Designing an antibody Fv against a Pseudomonas DUF1652 protein

This site on a DUF1652 domain-containing protein from Pseudomonas mixes greasy side chains with charged ones across helix, strand and loop. A binder must cover nonpolar surface without burying polar groups that then lack a partner. Every structure and outcome described here is computed, and none is measured.

Target sequence: MHSKPDIQRVLETAFLPSRCECIIGANDSFSVKLINPASGDIELYVANMPLSELSTSRSIARLVLSLREQRDLMGKMELSMRRLG

Starting Fv: VH: EVQLVESGGALVQPGRSLRLSCAASGFTDGRRFTHWVRQAPGKGLEWVSGIGQSGSNKGYADSVKGRFTISRDNAKNSLYLQVNSLRAEDTALYYCVKLILPFRTVTPTLYLDGYWGQGTLVTVSS VL: DIVMTQFPLSLPVTPGEPASISCRSSQSLLLTPDYILLDWYLQKPGQSPQLLIYLASARASGVPDRFSGSGSGTDFTLKISRVEAEDVGVYYCMQSLQGPTFGQGTRLEIK

Computed backbone of the complex, before any changes:
């Protein structure tokens, strides 16, 4: 079983060079904020995820893949907006 | 608490200009695209312009290209629309809207809602 | 531009009966194979629009389960299994694959 500091360390490492801020909330929830290191812009913010679903290395790996997909989707949306301008 | 407040709408003559403003509070989520959407009296919703979080990606509807300019001030958490060369067909309630891409790996309400202000009315009449 | 075509434009209903609204896009709304960027909004009289359905079929928070969305590719449907008086308003489909565009709206009214 992974501790809260262990989950935080895994997420921070998995998203380098982006800065990952993990925030532990009430009711065993957490939030993840990925920040572009050059601009300081938020690349992705996902809030209120249940820690109870992150008890194994496999569930943490699934979260990392999901967050990468979400960041990629945000990037595609940003490029789509740019094309209309 | 998330709030969007539009301002700057007025009654003006054709050919004049206005600057519409949208003040946002309670937002820390960088996944939102910010837009102006307008609604003419008794008509449907029409996208006018959008801007990405960085401010470098901007888009305009064909009906307003060359006349309208969108901008943002991240320090003031504000969105602006400079509306020039106004025409009668620009008469509408202008909404400030923050849209977010919902994700299949669902987390609470922040990802499930688009946020709309109350609108600011622009009337273009001689 | 992605054109969104909505029908019917006017939908008078008897309370307690089902209602169905259709939306067609001029091109596919897939961002990826798993993400369909089609949303449904309700604008009640005198209010700003509020989200009902996202990703074509997912209900937004607080939306009753009598509302359901379906469809893929370019053809989408919003269904209300039993219309209630509070459902009156104008329904819009919206794509967000590009700069957002809306259908013309469907006015749902009580007969």
């Amino acid at each position: 079983m992974h501790s809260k500091p262990d989950i935080q360390r895994v997420l921070e490492t998995a998203f380098l060079p982006s800065r990952c801020e993990c925030i532990i909330g009430a009711n065993d929830s957490f939030s993840v904020k990925l920040i572009n290191p050059a601009s300081g812009d938020i690349e992705l913010y996902v809030a209120n995820m249940p820690l109870s679903e992150l008890s194994t290395s496999r569930s943490i790996a699934r979260l990392v893949l999901s967050l990468r997909e979400q960041r990629d989707l945000m990037g595609k949306m940003e490029l789509s907006m740019r094309r209309l301008g | 608490e998330v709030q969007l407040v539009e301002s700057g709408g007025a009654l003006v003559q054709p050919g004049r200009s206005l600057r519409l403003s949208c003040a946002a509070s309670g937002f820390t989520d960088g996944r939102r695209f910010t837009h102006w959407v307008r609604q003419a009296p008794g008509k449907g919703l029409e996208w006018v312009s959008g801007i990405g979080q960085s401010g470098s990606n901007k888009g305009y509807a064909d009906s307003v290209k060359g006349r309208f300019t969108i901008s943002r001030d991240n320090a003031k958490n504000s969105l602006y629309l400079q509306v020039n060369s106004l025409r009668a067909e620009d008469t509408a309630l202008y909404y400030c809207v923050k849209l977010i891409l919902p994700f299949r790996t669902v987390t609470p309400t922040l990802y499930l809602d688009g946020y709309w202000g109350q609108g600011t009315l622009v009337t273009v009449s001689s | 531009d992605i054109v969104m075509t909505q029908f019917p434009l006017s939908l008078p209903v008897t309370p307690g009966e089902p209602a169905s609204i259709s939306c067609r896009s001029s091109q596919s709304l897939l961002l990826t194979p798993d993400y369909i960027l089609l949303d449904w909004y309700l604008q009640k009289p005198g209010q700003s629009p509020q989200l009902l359905i996202y990703l074509a079929s997912a209900r937004a928070s607080g939306v009753p389960d009598r509302f359901s969305g379906s469809g893929s590719g370019t053809d989408f449907t919003l269904k209300i299994s039993r219309v209630e008086a509070e459902d009156v308003g104008v329904y819009y489909c919206m794509q967000s694959l590009q700069g957002p565009t809306f259908g013309q709206g469907t006015r749902l009214e009580i007969k």

Binder residues are marked HC (heavy chain) or LC (light chain), and unmarked residues belong to the target. Numbering runs sequentially along each chain and follows no antibody scheme.

1. The first variant puts leucine in place of HC Arg31 in CDR-H1. The starting design has no reliable placement on the target, so the arginine has no known partners. Compared with the start, the variant shows no real change in predicted affinity and is not kept. Its placement is equally uncertain, which tells us little about leucine here.

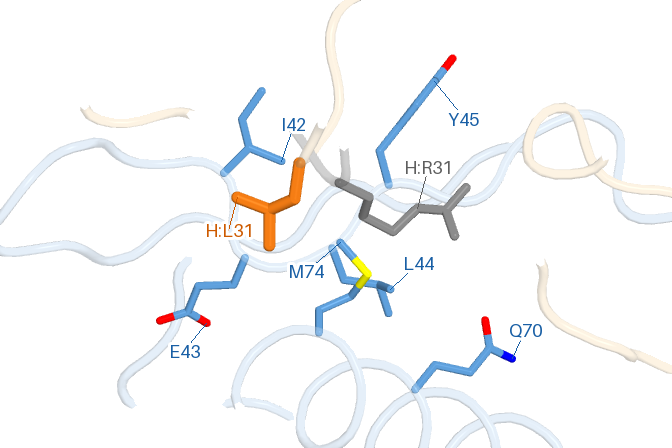
Leucine in place of HC Arg31 near Ile42, Leu44 and Met74, with the old side chain gray, the new one orange and target residues blue. Dashes in these pictures mark polar contacts in a single prediction; only those that persist from model to model count as bonds in the text.

2. Next comes asparagine in place of HC Ser54 in CDR-H2, again with no dependable contacts beforehand. The mutation renders the modelled binder stickier, making this the best design so far. Asparagine rests against Asp41 and hydrogen-bonds to the Ile42 backbone. Its amide reaches farther than a serine hydroxyl, which may help anchor the loop.

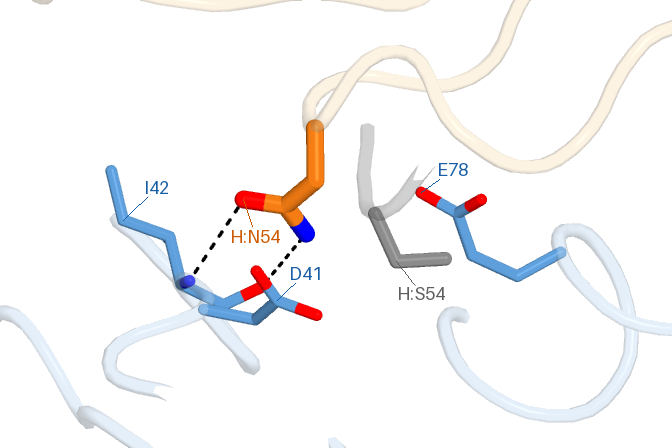
Asparagine in place of HC Ser54, with Asp41, Ile42 and Glu78.

3. This variant combines leucine in place of HC Gly52, glutamine in place of HC Arg104 and isoleucine in place of LC Tyr35. The glycine grazes Glu78 and Met81, the arginine has no lasting partner, and the tyrosine lies against Glu69 and Leu73. The combination is expected to lower affinity sharply and is dropped. The binder no longer has a reliable placement. Crowding by leucine or loss of the aromatic ring could be responsible, but the mutations cannot be separated.

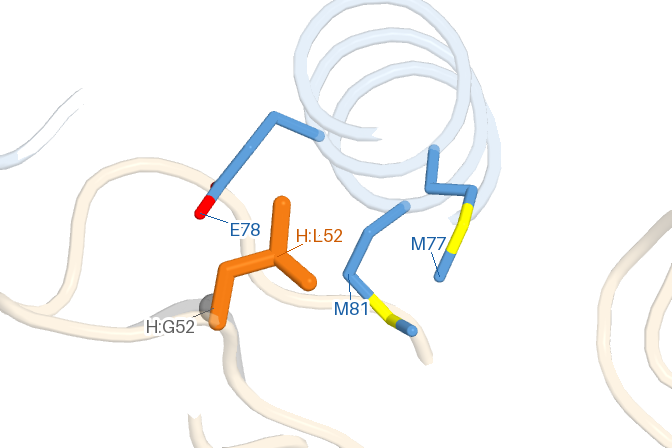
Leucine in place of HC Gly52, laid onto the earlier pose, with Met77, Glu78 and Met81.

4. Glutamate in place of HC Gln53 alters a CDR-H2 residue that packs on Met74 and hydrogen-bonds to the Ile42 backbone and, through its own backbone, to Glu78. Against the best design so far, predicted affinity is about unchanged, and glutamine stays. Glutamate only brushes Ile42 and Glu78. New packing by HC Arg32 and HC Phe103 may offset the lost bonds.

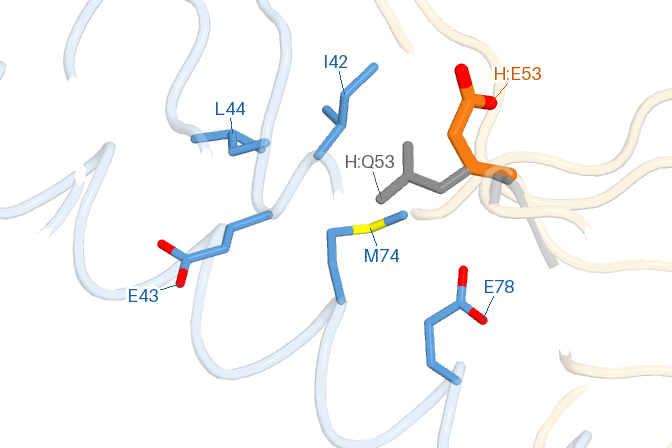
Glutamate in place of HC Gln53, with Ile42, Met74 and Glu78.

5. Valine in place of HC Gly59 adds a side chain where CDR-H2 skims Met81, Leu84 and Gly85. The modelled binder is neither noticeably more nor less sticky, so glycine stays. Valine packs on Leu84, but the binder shifts and loses contacts with Met74, Glu78 and Met81, apparently an even trade.

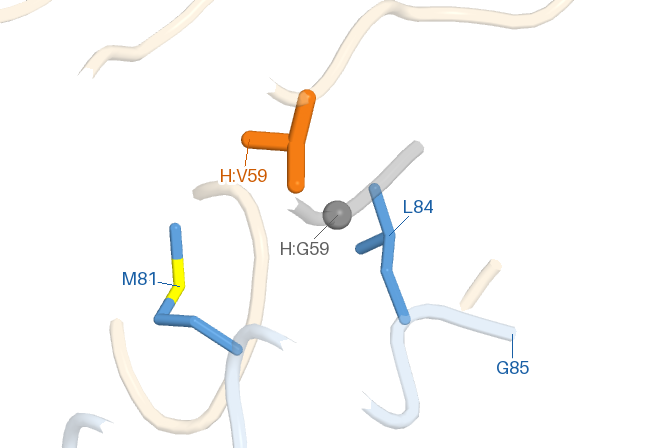
Valine in place of HC Gly59, with Met81, Leu84 and Gly85.

6. Here we have valine in place of HC Pro102, valine in place of LC Thr32 and asparagine in place of LC Gln98. The proline makes no consistent contact, the threonine grazes Leu73, and the glutamine grazes Ser80 and Leu84. Together the mutations are expected to raise affinity, and all are carried forward. In a shifted pose, HC Val102 packs on Tyr45, LC Asn98 hydrogen-bonds to the Leu84 backbone, and HC Asp29 gains a salt bridge to Lys33. LC Val32 remains peripheral. The new contacts plausibly help, though no single mutation can take the credit.

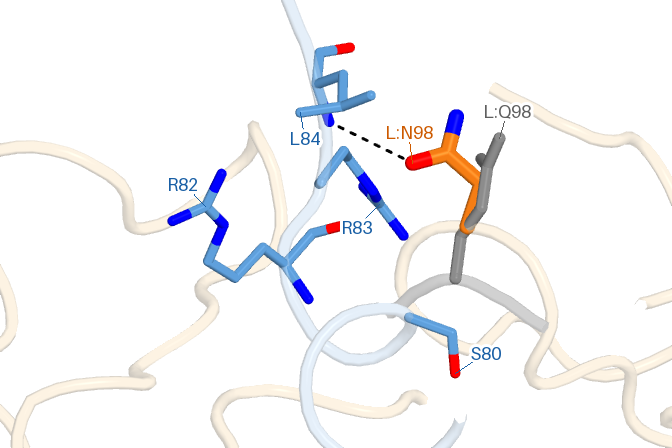
Asparagine in place of LC Gln98, with the old binder laid onto the new pose beside Ser80, Arg83 and Leu84.

7. Tyrosine in place of HC Arg31 replaces a residue that now packs on Glu43 and Met74, hydrogen-bonds to the Glu43 backbone and forms a salt bridge with Glu78. Relative to the best design so far, the variant shows a predicted loss of affinity and is set aside. Tyrosine packs on Ile42, Glu43 and Met74 and hydrogen-bonds to Glu78. The bulky ring may fit too poorly to repay the bonds given up.

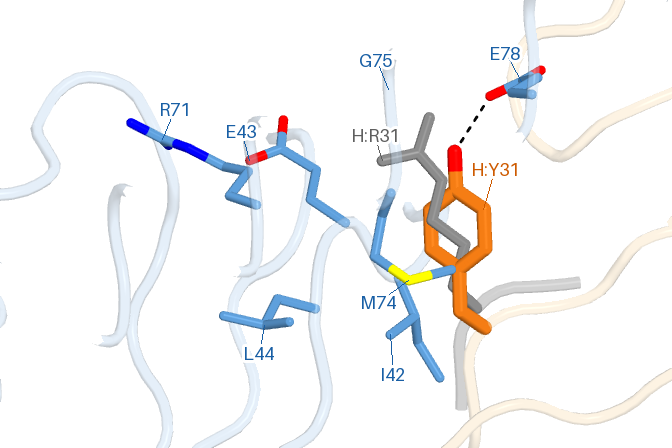
Tyrosine in place of HC Arg31, with Ile42, Glu43, Met74 and Glu78.

8. Arginine in place of LC Tyr35 changes a CDR-L1 residue lying against Leu73. This renders the binder far less sticky in the prediction, and tyrosine is retained. Arginine still packs on Leu73, but HC Asn57 loses Glu78 and HC Arg72 loses its salt bridge to Asp41. A charged side chain probably covers leucine less well than a ring does, though that hardly explains the distant losses.

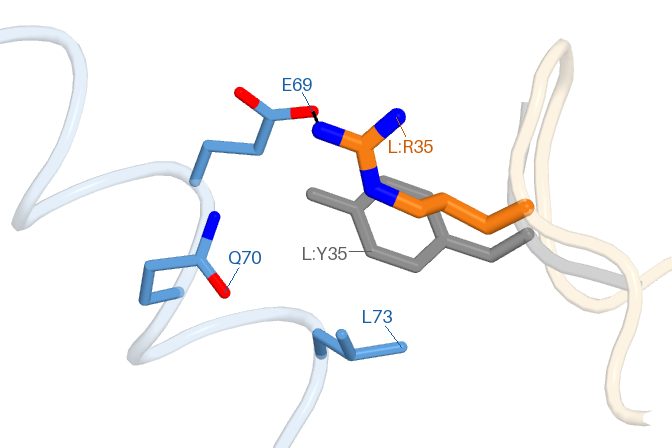
Arginine in place of LC Tyr35, with the old binder laid onto the new pose beside Glu69, Gln70 and Leu73.

9. Methionine in place of LC Gly99 modifies CDR-L3 where its backbone hydrogen-bonds to Ser80 and Arg83. The mutation is expected to lower affinity and is not kept. Methionine merely brushes Ser80, both bonds vanish, and LC Asp1 loses its salt bridge to Arg83. Glycine likely permits a close backbone approach that a side chain obstructs.

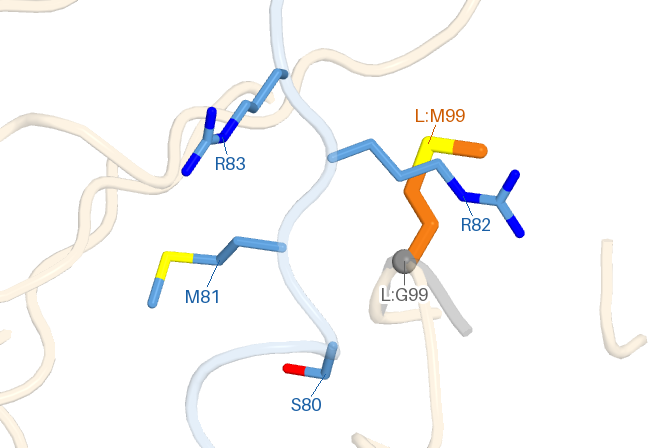
Methionine in place of LC Gly99, with Ser80, Met81 and Arg83.

10. This variant has tyrosine in place of HC Gln53, which currently packs on Asp41 and Ile42 and hydrogen-bonds to the Ile42 backbone and Glu78. Beside the best design so far, it shows a large loss of predicted affinity and is discarded. Tyrosine packs on Ile42 and Met74 and keeps the Glu78 bond, but the binder shifts, pulling CDR-H1 off Lys33 and Glu43. Since glutamate was tolerated earlier, bulk is a likelier cause than the missing Ile42 bond.

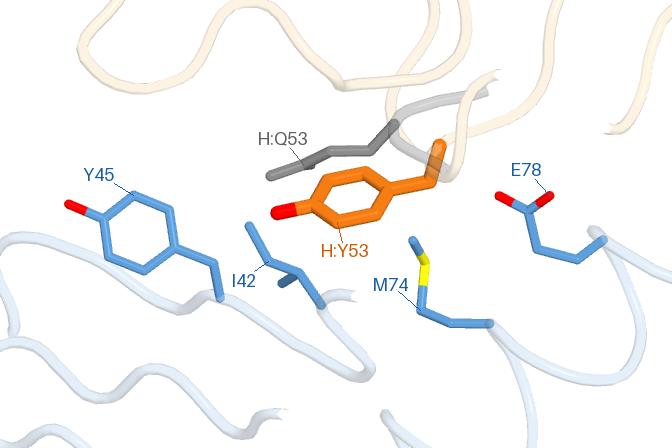
Tyrosine in place of HC Gln53, with the old binder laid onto the new pose beside Ile42, Met74 and Glu78.

11. Valine in place of HC Arg31 replaces the side chain that reaches Glu43, Met74 and Glu78. It renders the modelled binder stickier and gives a new best design so far. Valine nestles against Ile42, Leu44 and Met74, while the backbones of HC Ile51 and HC Asn54 gain bonds to Arg82 and Asp41, respectively. A compact nonpolar group seems to suit this greasy patch better than arginine or tyrosine, even without the salt bridge.

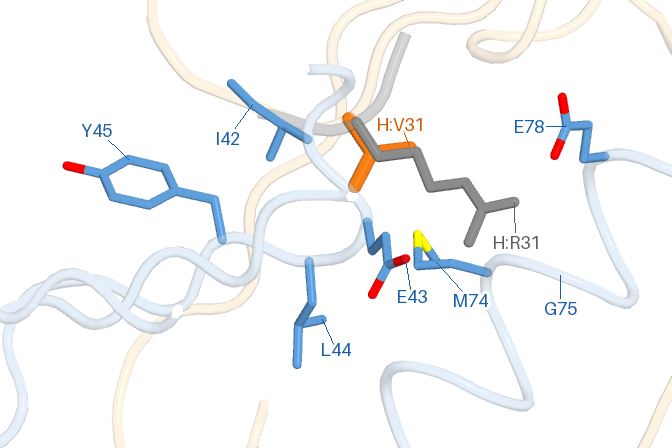
Valine in place of HC Arg31, with Ile42, Leu44 and Met74.

12. Next are tyrosine in place of HC Val31, threonine in place of LC Val32 and glutamine in place of LC Asn98. HC Val31 sits on Ile42, Leu44 and Met74, while the LC residues only graze the target. The set is expected to lower affinity greatly and is dropped. Tyrosine reaches Glu43, Met74 and Glu78 but leaves Ile42 and Leu44, and the LC contacts stay marginal. Tyrosine's earlier showing makes it a suspect, although the LC reversions may contribute.

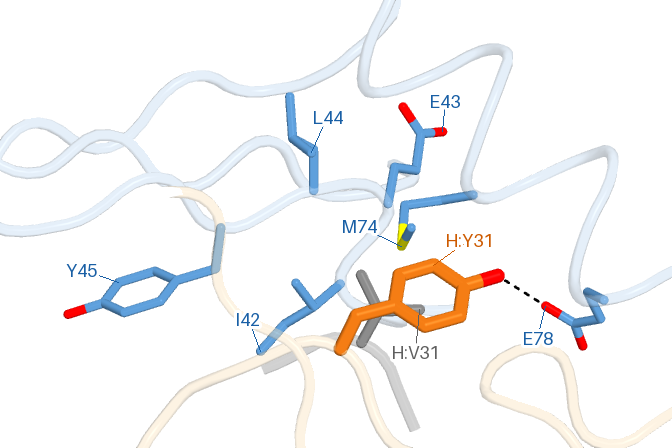
Tyrosine in place of HC Val31, with Ile42, Glu43, Leu44, Met74 and Glu78.

13. Glycine in place of HC Thr105 removes a CDR-H3 side chain where binder and target backbones hydrogen-bond at Ala47. Compared with the best design so far, the variant shows a predicted gain in affinity and takes its place. The Ala47 bond persists and HC Ile51 loses its bond to Arg82, so the contacts do not explain the gain. Glycine may let the loop bend with less strain.

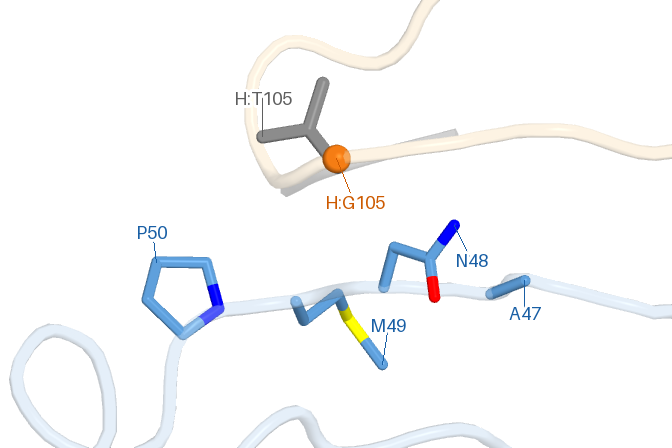
Glycine in place of HC Thr105, with Ala47, Asn48 and Met49.

14. This variant carries threonine in place of HC Gly105, lysine in place of HC Val106 and valine in place of LC Pro100. The glycine bonds to Ala47, HC Val106 packs on Met49 and Glu53, and the proline backbone bonds to Arg83. The modelled binder becomes less sticky, and none of the mutations is kept. Threonine now packs on Met49 and LC Val100 on Met81, but both backbone bonds are lost. Lysine finds no steady partner, so adding a charge near Glu53 does not guarantee a salt bridge. Any of these mutations could contribute.

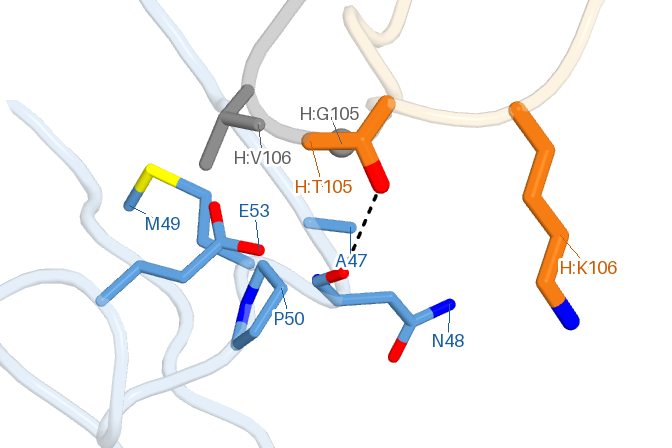
Threonine in place of HC Gly105 and lysine in place of HC Val106, with Ala47, Met49 and Glu53.

15. Tryptophan in place of HC Phe103 enlarges a CDR-H3 ring that sits among Leu44, Val46, Gln70 and Met74, with its backbone bonded to Tyr45 and Ala47. The mutation is expected to lower affinity steeply, so phenylalanine stays. Tryptophan lands on Met49, Pro50 and Glu53, and the shifted binder loses the salt bridge from HC Asp29 to Lys33. The pocket is probably too small for an indole.

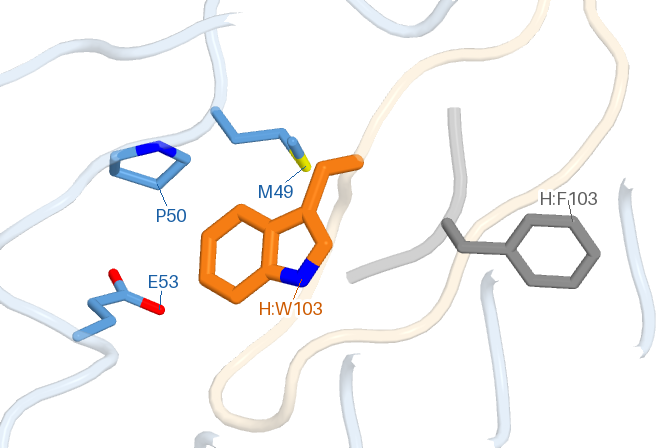
Tryptophan in place of HC Phe103, with the old binder laid onto the new pose beside Met49, Pro50 and Glu53.

The best design overall is variant 13, which carries HC Val31, HC Asn54, HC Val102, HC Gly105, LC Val32 and LC Asn98. It has a confidently modelled interface and is predicted to bind far better than the start.

Final Fv: VH: EVQLVESGGALVQPGRSLRLSCAASGFTDGVRFTHWVRQAPGKGLEWVSGIGQNGSNKGYADSVKGRFTISRDNAKNSLYLQVNSLRAEDTALYYCVKLILVFRGVTPTLYLDGYWGQGTLVTVSS VL: DIVMTQFPLSLPVTPGEPASISCRSSQSLLLVPDYILLDWYLQKPGQSPQLLIYLASARASGVPDRFSGSGSGTDFTLKISRVEAEDVGVYYCMQSLNGPTFGQGTRLEIK

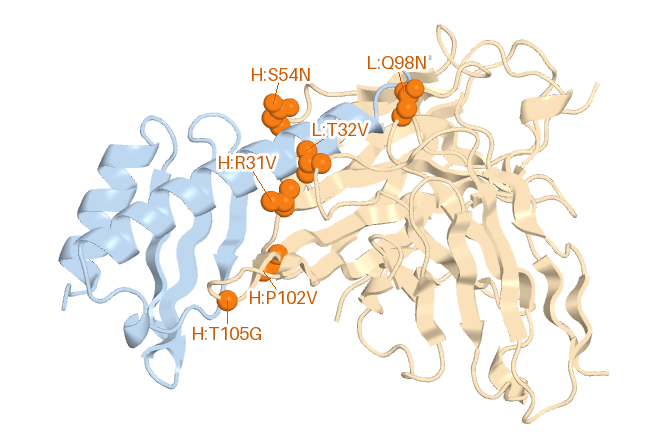
The final complex, with the target pale blue, the binder pale orange and side chains that differ from the start as orange spheres.

The predictions favor closely fitted nonpolar groups at the center of this site: phenylalanine at HC 103 between the Leu44–Val46 strand and the Met74 helix, and valine at HC 31 against Ile42, Leu44 and Met74. HC Phe33, HC Leu101 and HC Leu110 extend the cover over Met74, Met77 and Met81, while LC Tyr35 lies on Leu73.

Around this core, the models favor backbone pairing, with CDR-H3 along Tyr45 and Ala47, CDR-L3 along Ser80 and Arg83, and glycine at HC 105 and LC 99. Asparagine suits HC 54 beside Asp41. Salt bridges join HC Asp29 to Lys33, HC Arg72 to Asp41 and LC Asp1 to Arg83, though these binder residues were never varied. The predictions argue against tyrosine at HC 31 or HC 53, tryptophan at HC 103, arginine at LC 35 and a long side chain at LC 99.